Student: The target is a PepSY domain-containing protein from Pseudomonas: MIEVKDAVKVAKAAANDFLGQEMALNDLMLEEVELDPDNNTWAITLGFNVPNPNKLQRIGAALSGEIFSRKYKTFIIDAQTGEFRSMKIREI

The starting nanobody is: QVQLQESGGGLVQPGGSLRLSCSASGSLSGFDIVGWYRQALGKQRELVANILGDDYTDYIDSVKGRFTISRDNAKNMVYLQMNSLKPEDTAVYFCNARKLRIGRYYTKYDYWGQGTQVTVSS

Co-folded model of the target and the binder:
Amino acid sequence: MIEVKDAVKVAKAAANDFLGQEMALNDLMLEEVELDPDNNTWAITLGFNVPNPNKLQRIGAALSGEIFSRKYKTFIIDAQTGEFRSMKIREI
Amino acid sequence: QVQLQESGGGLVQPGGSLRLSCSASGSLSGFDIVGWYRQALGKQRELVANILGDDYTDYIDSVKGRFTISRDNAKNMVYLQMNSLKPEDTAVYFCNARKLRIGRYYTKYDYWGQGTQVTVSS
Repeated sequence: MIEVKDAVKVAKAAANDFLGQEMALNDLMLEEVELDPDNNTWAITLGFNVPNPNKLQRIGAALSGEIFSRKYKTFIIDAQTGEFRSMKIREI
Repeated sequence: QVQLQESGGGLVQPGGSLRLSCSASGSLSGFDIVGWYRQALGKQRELVANILGDDYTDYIDSVKGRFTISRDNAKNMVYLQMNSLKPEDTAVYFCNARKLRIGRYYTKYDYWGQGTQVTVSS
């Protein structure tokens, strides 16, 4: 069985590979870890900031505190092989 | 149940250093992610650094190379060494501990300290 830190490294690589081509992943951080013993998988939730384009187009005073939105994605990693299996597209 | 208490905050000049400590009333070895968050006046609380297990660390870009998180399970302590402090680091700093979830039941066990003020003034 791979260690959870190895699963996190796989998840970060997958985030860069699958998301980093289409958006900047600012402050990519580990948020949650979960072991699913029934499926023998790690579920690794990463958070990152993306620019908030609508707030950048508004009047400057209203946007000083939130020029970024924080997004979360969960990556499913095989706990035995370390293979990236899937990324959950919805962040809720 | 665990209670977390931060200490080591204070007033420091730019370029100075502080070491924050977080003590736990129970065993920290049961927590898989321990971290530091900060909240500046008028802003949302943000994750600054965390440590997974004993040795996997993660930092926001603005503090990389300046801040170091560590944990000492024997003492039930988590530390944040803050070097080269800037006025932008001024905030209340909170310790957080989180358990690994196992199985299909989602029970979040987030534990937070009360915070310690760090002020970096020119």

How does it sit?

Tutor: All structures and binding outcomes here are predictions, with no measurements behind them. Numbering is sequential along each chain, not an antibody scheme.

The binder's CDR2 lays Leu52 and Tyr56 against a target helix bearing Val4, Lys5, Val8, Lys9 and Lys12. CDR3 follows the target's acidic strand from Glu31 to Leu35, hydrogen bonding to its backbone. Framework residues Leu47 and Ile60 cover target Met29.

Student: Binder Tyr56 rests against target Lys5, Val8 and Lys9. What does Y56E do?

Tutor: It is predicted to bind worse than the start, our reference. No reliable pose emerges, but a complementary charge apparently cannot replace the ring's packing.

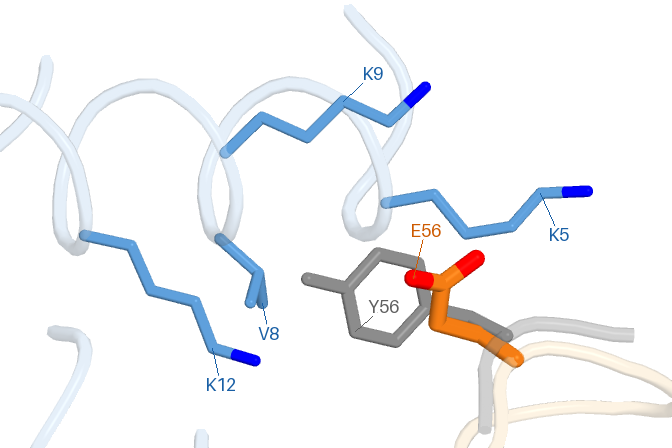
Y56E, with the old side chain gray, the new one orange, and target Lys5, Val8, Lys9 and Lys12 blue. Here and below, any dashes link polar atoms that lie close in one sampled model; the text counts only contacts that most of the models share.

Student: And Y56R, against the same helix residues?

Tutor: Predicted binding is far weaker, again without a dependable pose. The substitution probably both sacrifices aromatic packing and repels the target's lysines.

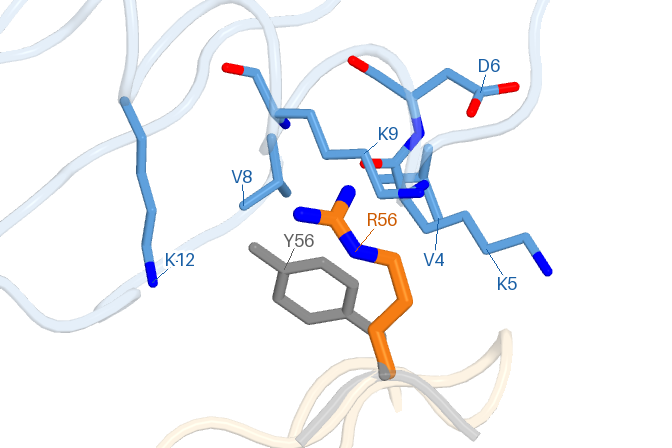
Y56R laid onto the reference pose, with target Val4, Lys5, Asp6, Val8, Lys9 and Lys12.

Student: In CDR1, binder Ile33 touches the target's Val33. What about I33V?

Tutor: That mutant underperforms in silico. Valine, one carbon smaller, keeps no consistent contact with the target, which suggests that isoleucine's reach matters.

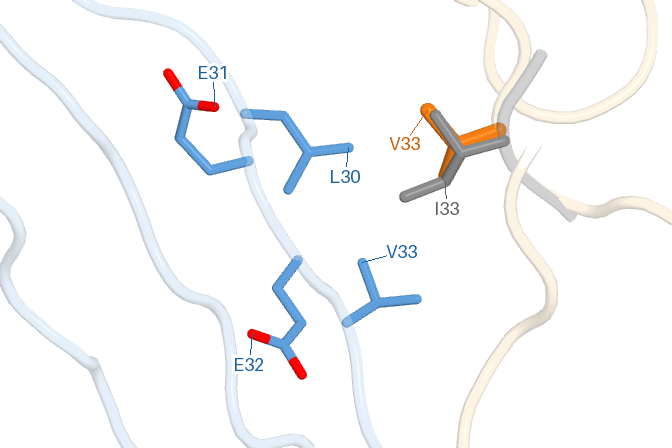
I33V with target Leu30, Glu31, Glu32 and Val33.

Student: Binder Tyr59 in CDR2 only grazes target Met29. How does Y59F fare?

Tutor: Predicted binding is essentially unchanged. Phenylalanine makes the same marginal contact, so the hydroxyl seems dispensable. The start remains the reference.

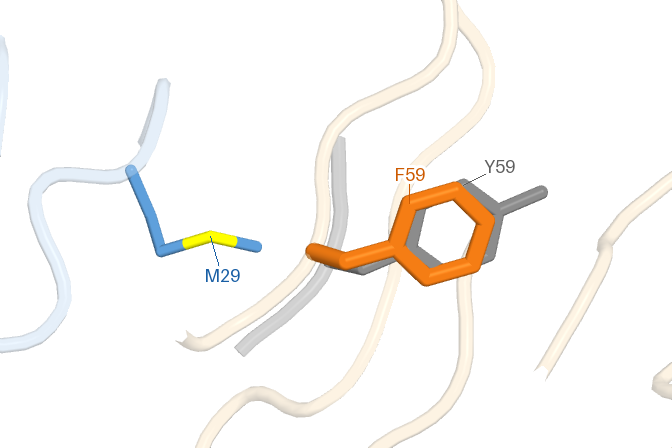
Y59F beside target Met29.

Student: In CDR3, Leu100 lies against target Val33, Glu34 and Trp42. What happens with L100F?

Tutor: It performs about the same in silico and is not kept. The ring retains target Val33 and reaches Val4 but leaves Glu34 and Trp42, plausibly an even trade.

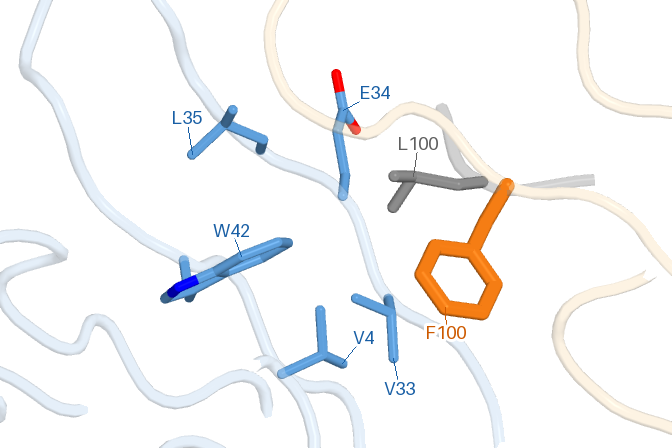
L100F with target Val4, Val33, Glu34, Leu35 and Trp42.

Student: And L100I, in that same patch?

Tutor: It is predicted to bind better and becomes the reference. Isoleucine reaches target Val4 while keeping Val33, Glu34 and Trp42. Binder Arg101 also gains a backbone hydrogen bond with target Val33, and binder Tyr109 a hydrogen bond to target Glu32. Branching next to the backbone favors extended conformations, which may help align CDR3 with the strand.

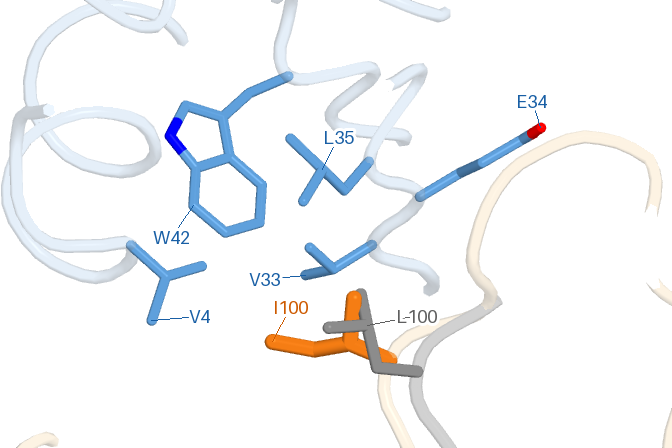
L100I with target Val4, Val33, Glu34, Leu35 and Trp42.

Student: CDR2's Asp58 forms a salt bridge with target Lys12, touches Met29 and hydrogen bonds to the Leu30 backbone. What does D58N do?

Tutor: Predicted binding is weaker. Asparagine still touches Met29, but offers Lys12 only a hydrogen bond and lets go of Leu30. The likely problem is giving up those interactions without gaining any packing.

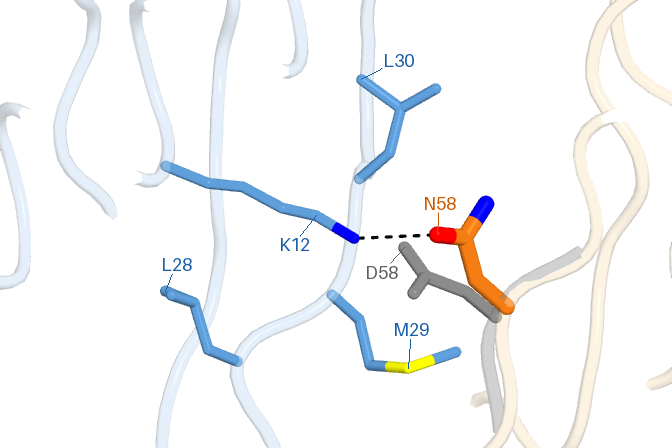
D58N with target Lys12, Leu28, Met29 and Leu30.

Student: Binder Arg101 makes salt bridges with target Glu32 and Glu34, and backbone bonds with Val33 and Leu35. What about R101K?

Tutor: The prediction hardly moves, so arginine stays. Lysine keeps the backbone bonds and lies against both glutamates, though it bridges only to Glu32. Backbone pairing may matter more than the Glu34 salt bridge.

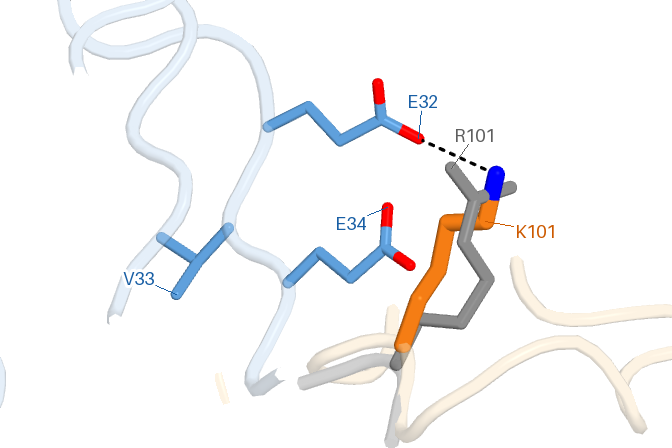
R101K with target Glu32, Val33 and Glu34.

Student: In this reference, binder Tyr56 hydrogen bonds to target Lys12 besides covering the helix. How does Y56F compare?

Tutor: It comes out about level in silico, and tyrosine stays. Phenylalanine still covers target Lys5, Val8 and Lys9, though the Lys12 bond disappears, as does binder Asp55's salt bridge to Lys5. Given the charged mutants, the ring looks like the important part.

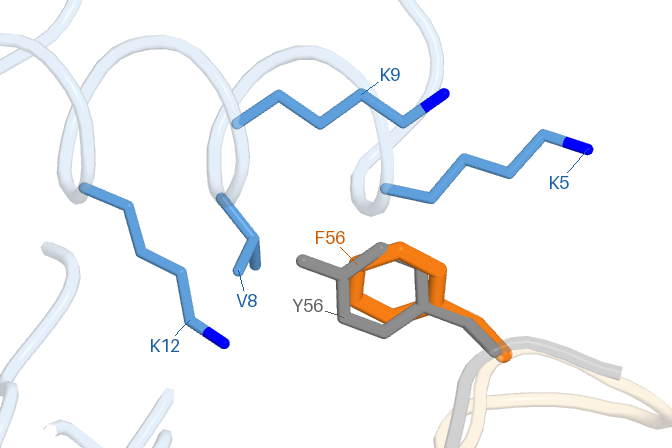
Y56F with target Lys5, Val8, Lys9 and Lys12.

Student: Binder Leu52 nestles among target Val4, Lys5 and Leu30. What comes of L52M?

Tutor: The mutant is predicted to bind worse. Methionine keeps those neighbors and adds Val8, while binder Tyr109 loses its bond to target Glu32. The local contacts don't explain the drop, though ordering a more flexible side chain may carry a cost.

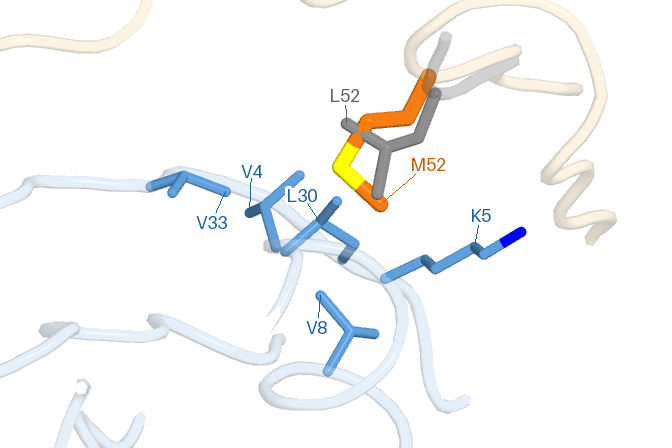
L52M with target Val4, Lys5, Val8, Leu30 and Val33.

Student: CDR3's Gly103 pairs its backbone with target Leu35. What about G103V?

Tutor: It outperforms the reference in silico and is carried forward. Valine keeps that bond and adds packing against target Glu34 and Asp36, while binder Arg101 settles against target Glu32. Even acidic side chains have carbon stems to cover. This seems to outweigh losing binder Asp58's bond to target Leu30 and binder Ile100's contact with target Glu34.

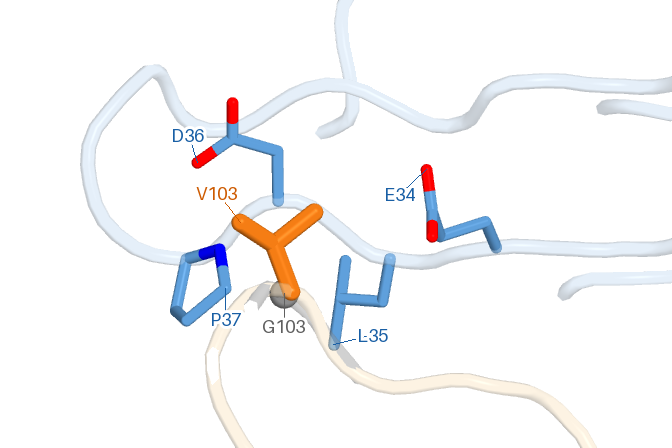
G103V with target Glu34, Leu35, Asp36 and Pro37.

Student: That leaves binder Asp58 with its salt bridge to target Lys12 and its contact with Met29. What does D58F do?

Tutor: Predicted binding is stronger, making this the reference. The ring spreads across target Lys12, Met29 and Leu30, and binder Asp61 gains packing and a hydrogen bond with target Asp27. Burying nonpolar surface probably repays the lost salt bridge. Binder Tyr56 also loses its bond to target Lys12, and binder Ile33 eases off target Leu30.

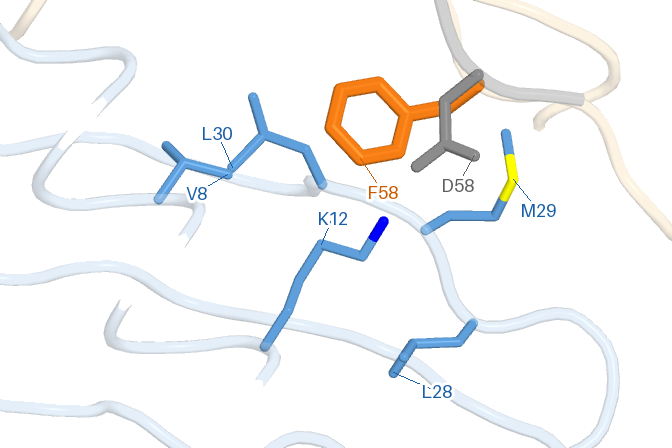
D58F with target Val8, Lys12, Leu28, Met29 and Leu30.

Student: And F58V, replacing that ring over target Lys12, Met29 and Leu30?

Tutor: It underperforms by a wide margin in silico, and no trustworthy pose results. Being hydrophobic is apparently not enough, as valine is probably too short to span the patch.

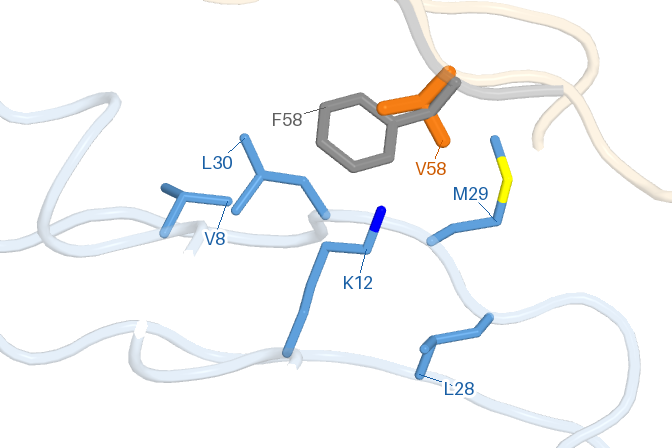
F58V laid onto the reference pose, with target Val8, Lys12, Leu28, Met29 and Leu30.

Student: Binder Ile33 now just brushes target Leu30 and Val33. What happens with I33T?

Tutor: It is predicted to bind far worse, with its placement uncertain. Such light contacts don't explain so large an effect. Since valine also falls short, isoleucine's nonpolar bulk may support the neighboring binder loops.

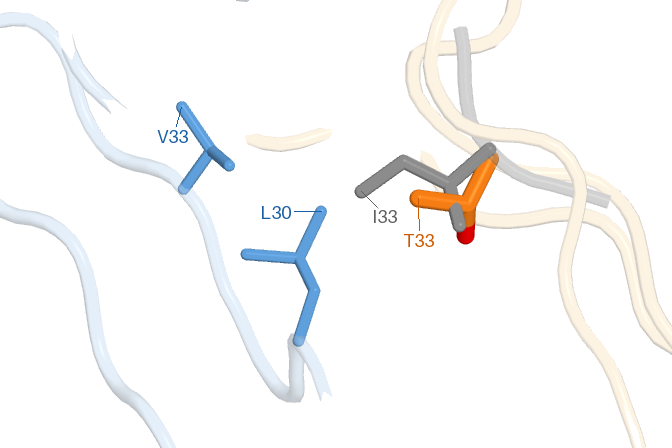
I33T laid onto the reference pose, with target Leu30 and Val33.

Student: Binder Tyr59 still skims target Met29. How about Y59R?

Tutor: Predicted binding is much the same, and the reference stands. Arginine stays just as peripheral, which may explain the tolerance, although binder Arg101 loses its salt bridge to target Glu32.

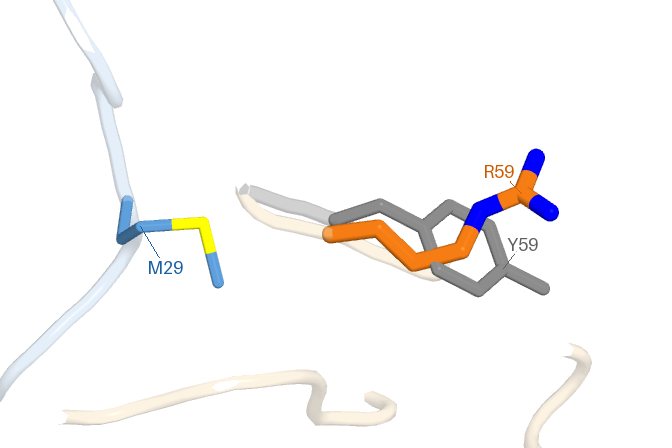
Y59R beside target Met29.

Student: CDR3's Arg104 has only a faint contact with target Asp38 in this reference. What does R104H do?

Tutor: It makes no appreciable difference in silico and is not adopted. Histidine's contact is equally faint, suggesting that this position contributes little.

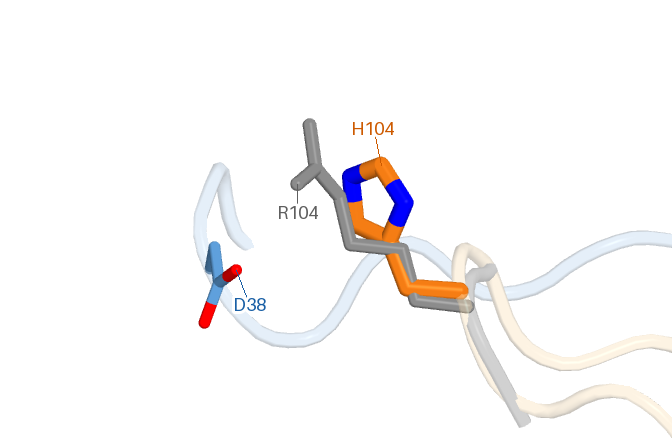
R104H beside target Asp38.

Student: Which design is best overall?

Tutor: L100I+G103V+D58F, which has a confidently modelled interface and is predicted to bind far better than the start: QVQLQESGGGLVQPGGSLRLSCSASGSLSGFDIVGWYRQALGKQRELVANILGDDYTFYIDSVKGRFTISRDNAKNMVYLQMNSLKPEDTAVYFCNARKIRIVRYYTKYDYWGQGTQVTVSS

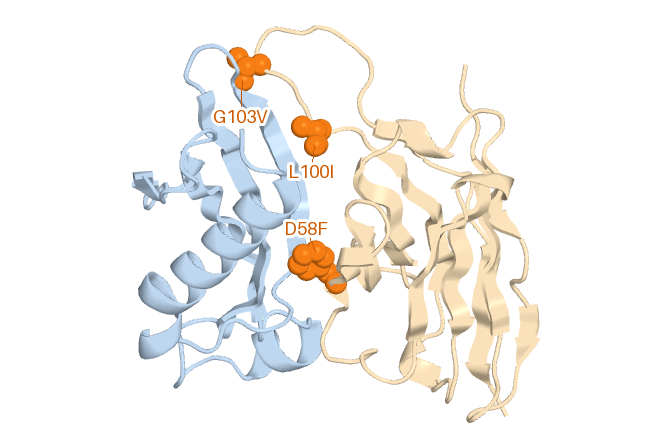
The final complex, with the target pale blue, the binder pale orange and the side chains of L100I+G103V+D58F as orange spheres.

Student: What does this target want from a binder?

Tutor: The predictions favor well-fitted nonpolar packing around backbone hydrogen bonds, despite the target's many charges. Along the acidic strand, that means the branched binder residues Ile100 and Val103, with arginine or lysine at 101. Against the helix and target Met29 and Leu30, it means leucine at binder position 52, an aromatic ring at 56 and phenylalanine at 58. Binder Ile33 is best retained, while 59 and 104 tolerate the substitutions tried. Binder Leu47, Asn50, Ile60, Asp61, Arg98 and Ile102 also make contact, but their preferences are untested.

The predictions disfavor charge at binder position 56, smaller or polar residues at 33, methionine at 52, and side chains at 58 that offer neither a salt bridge nor broad packing.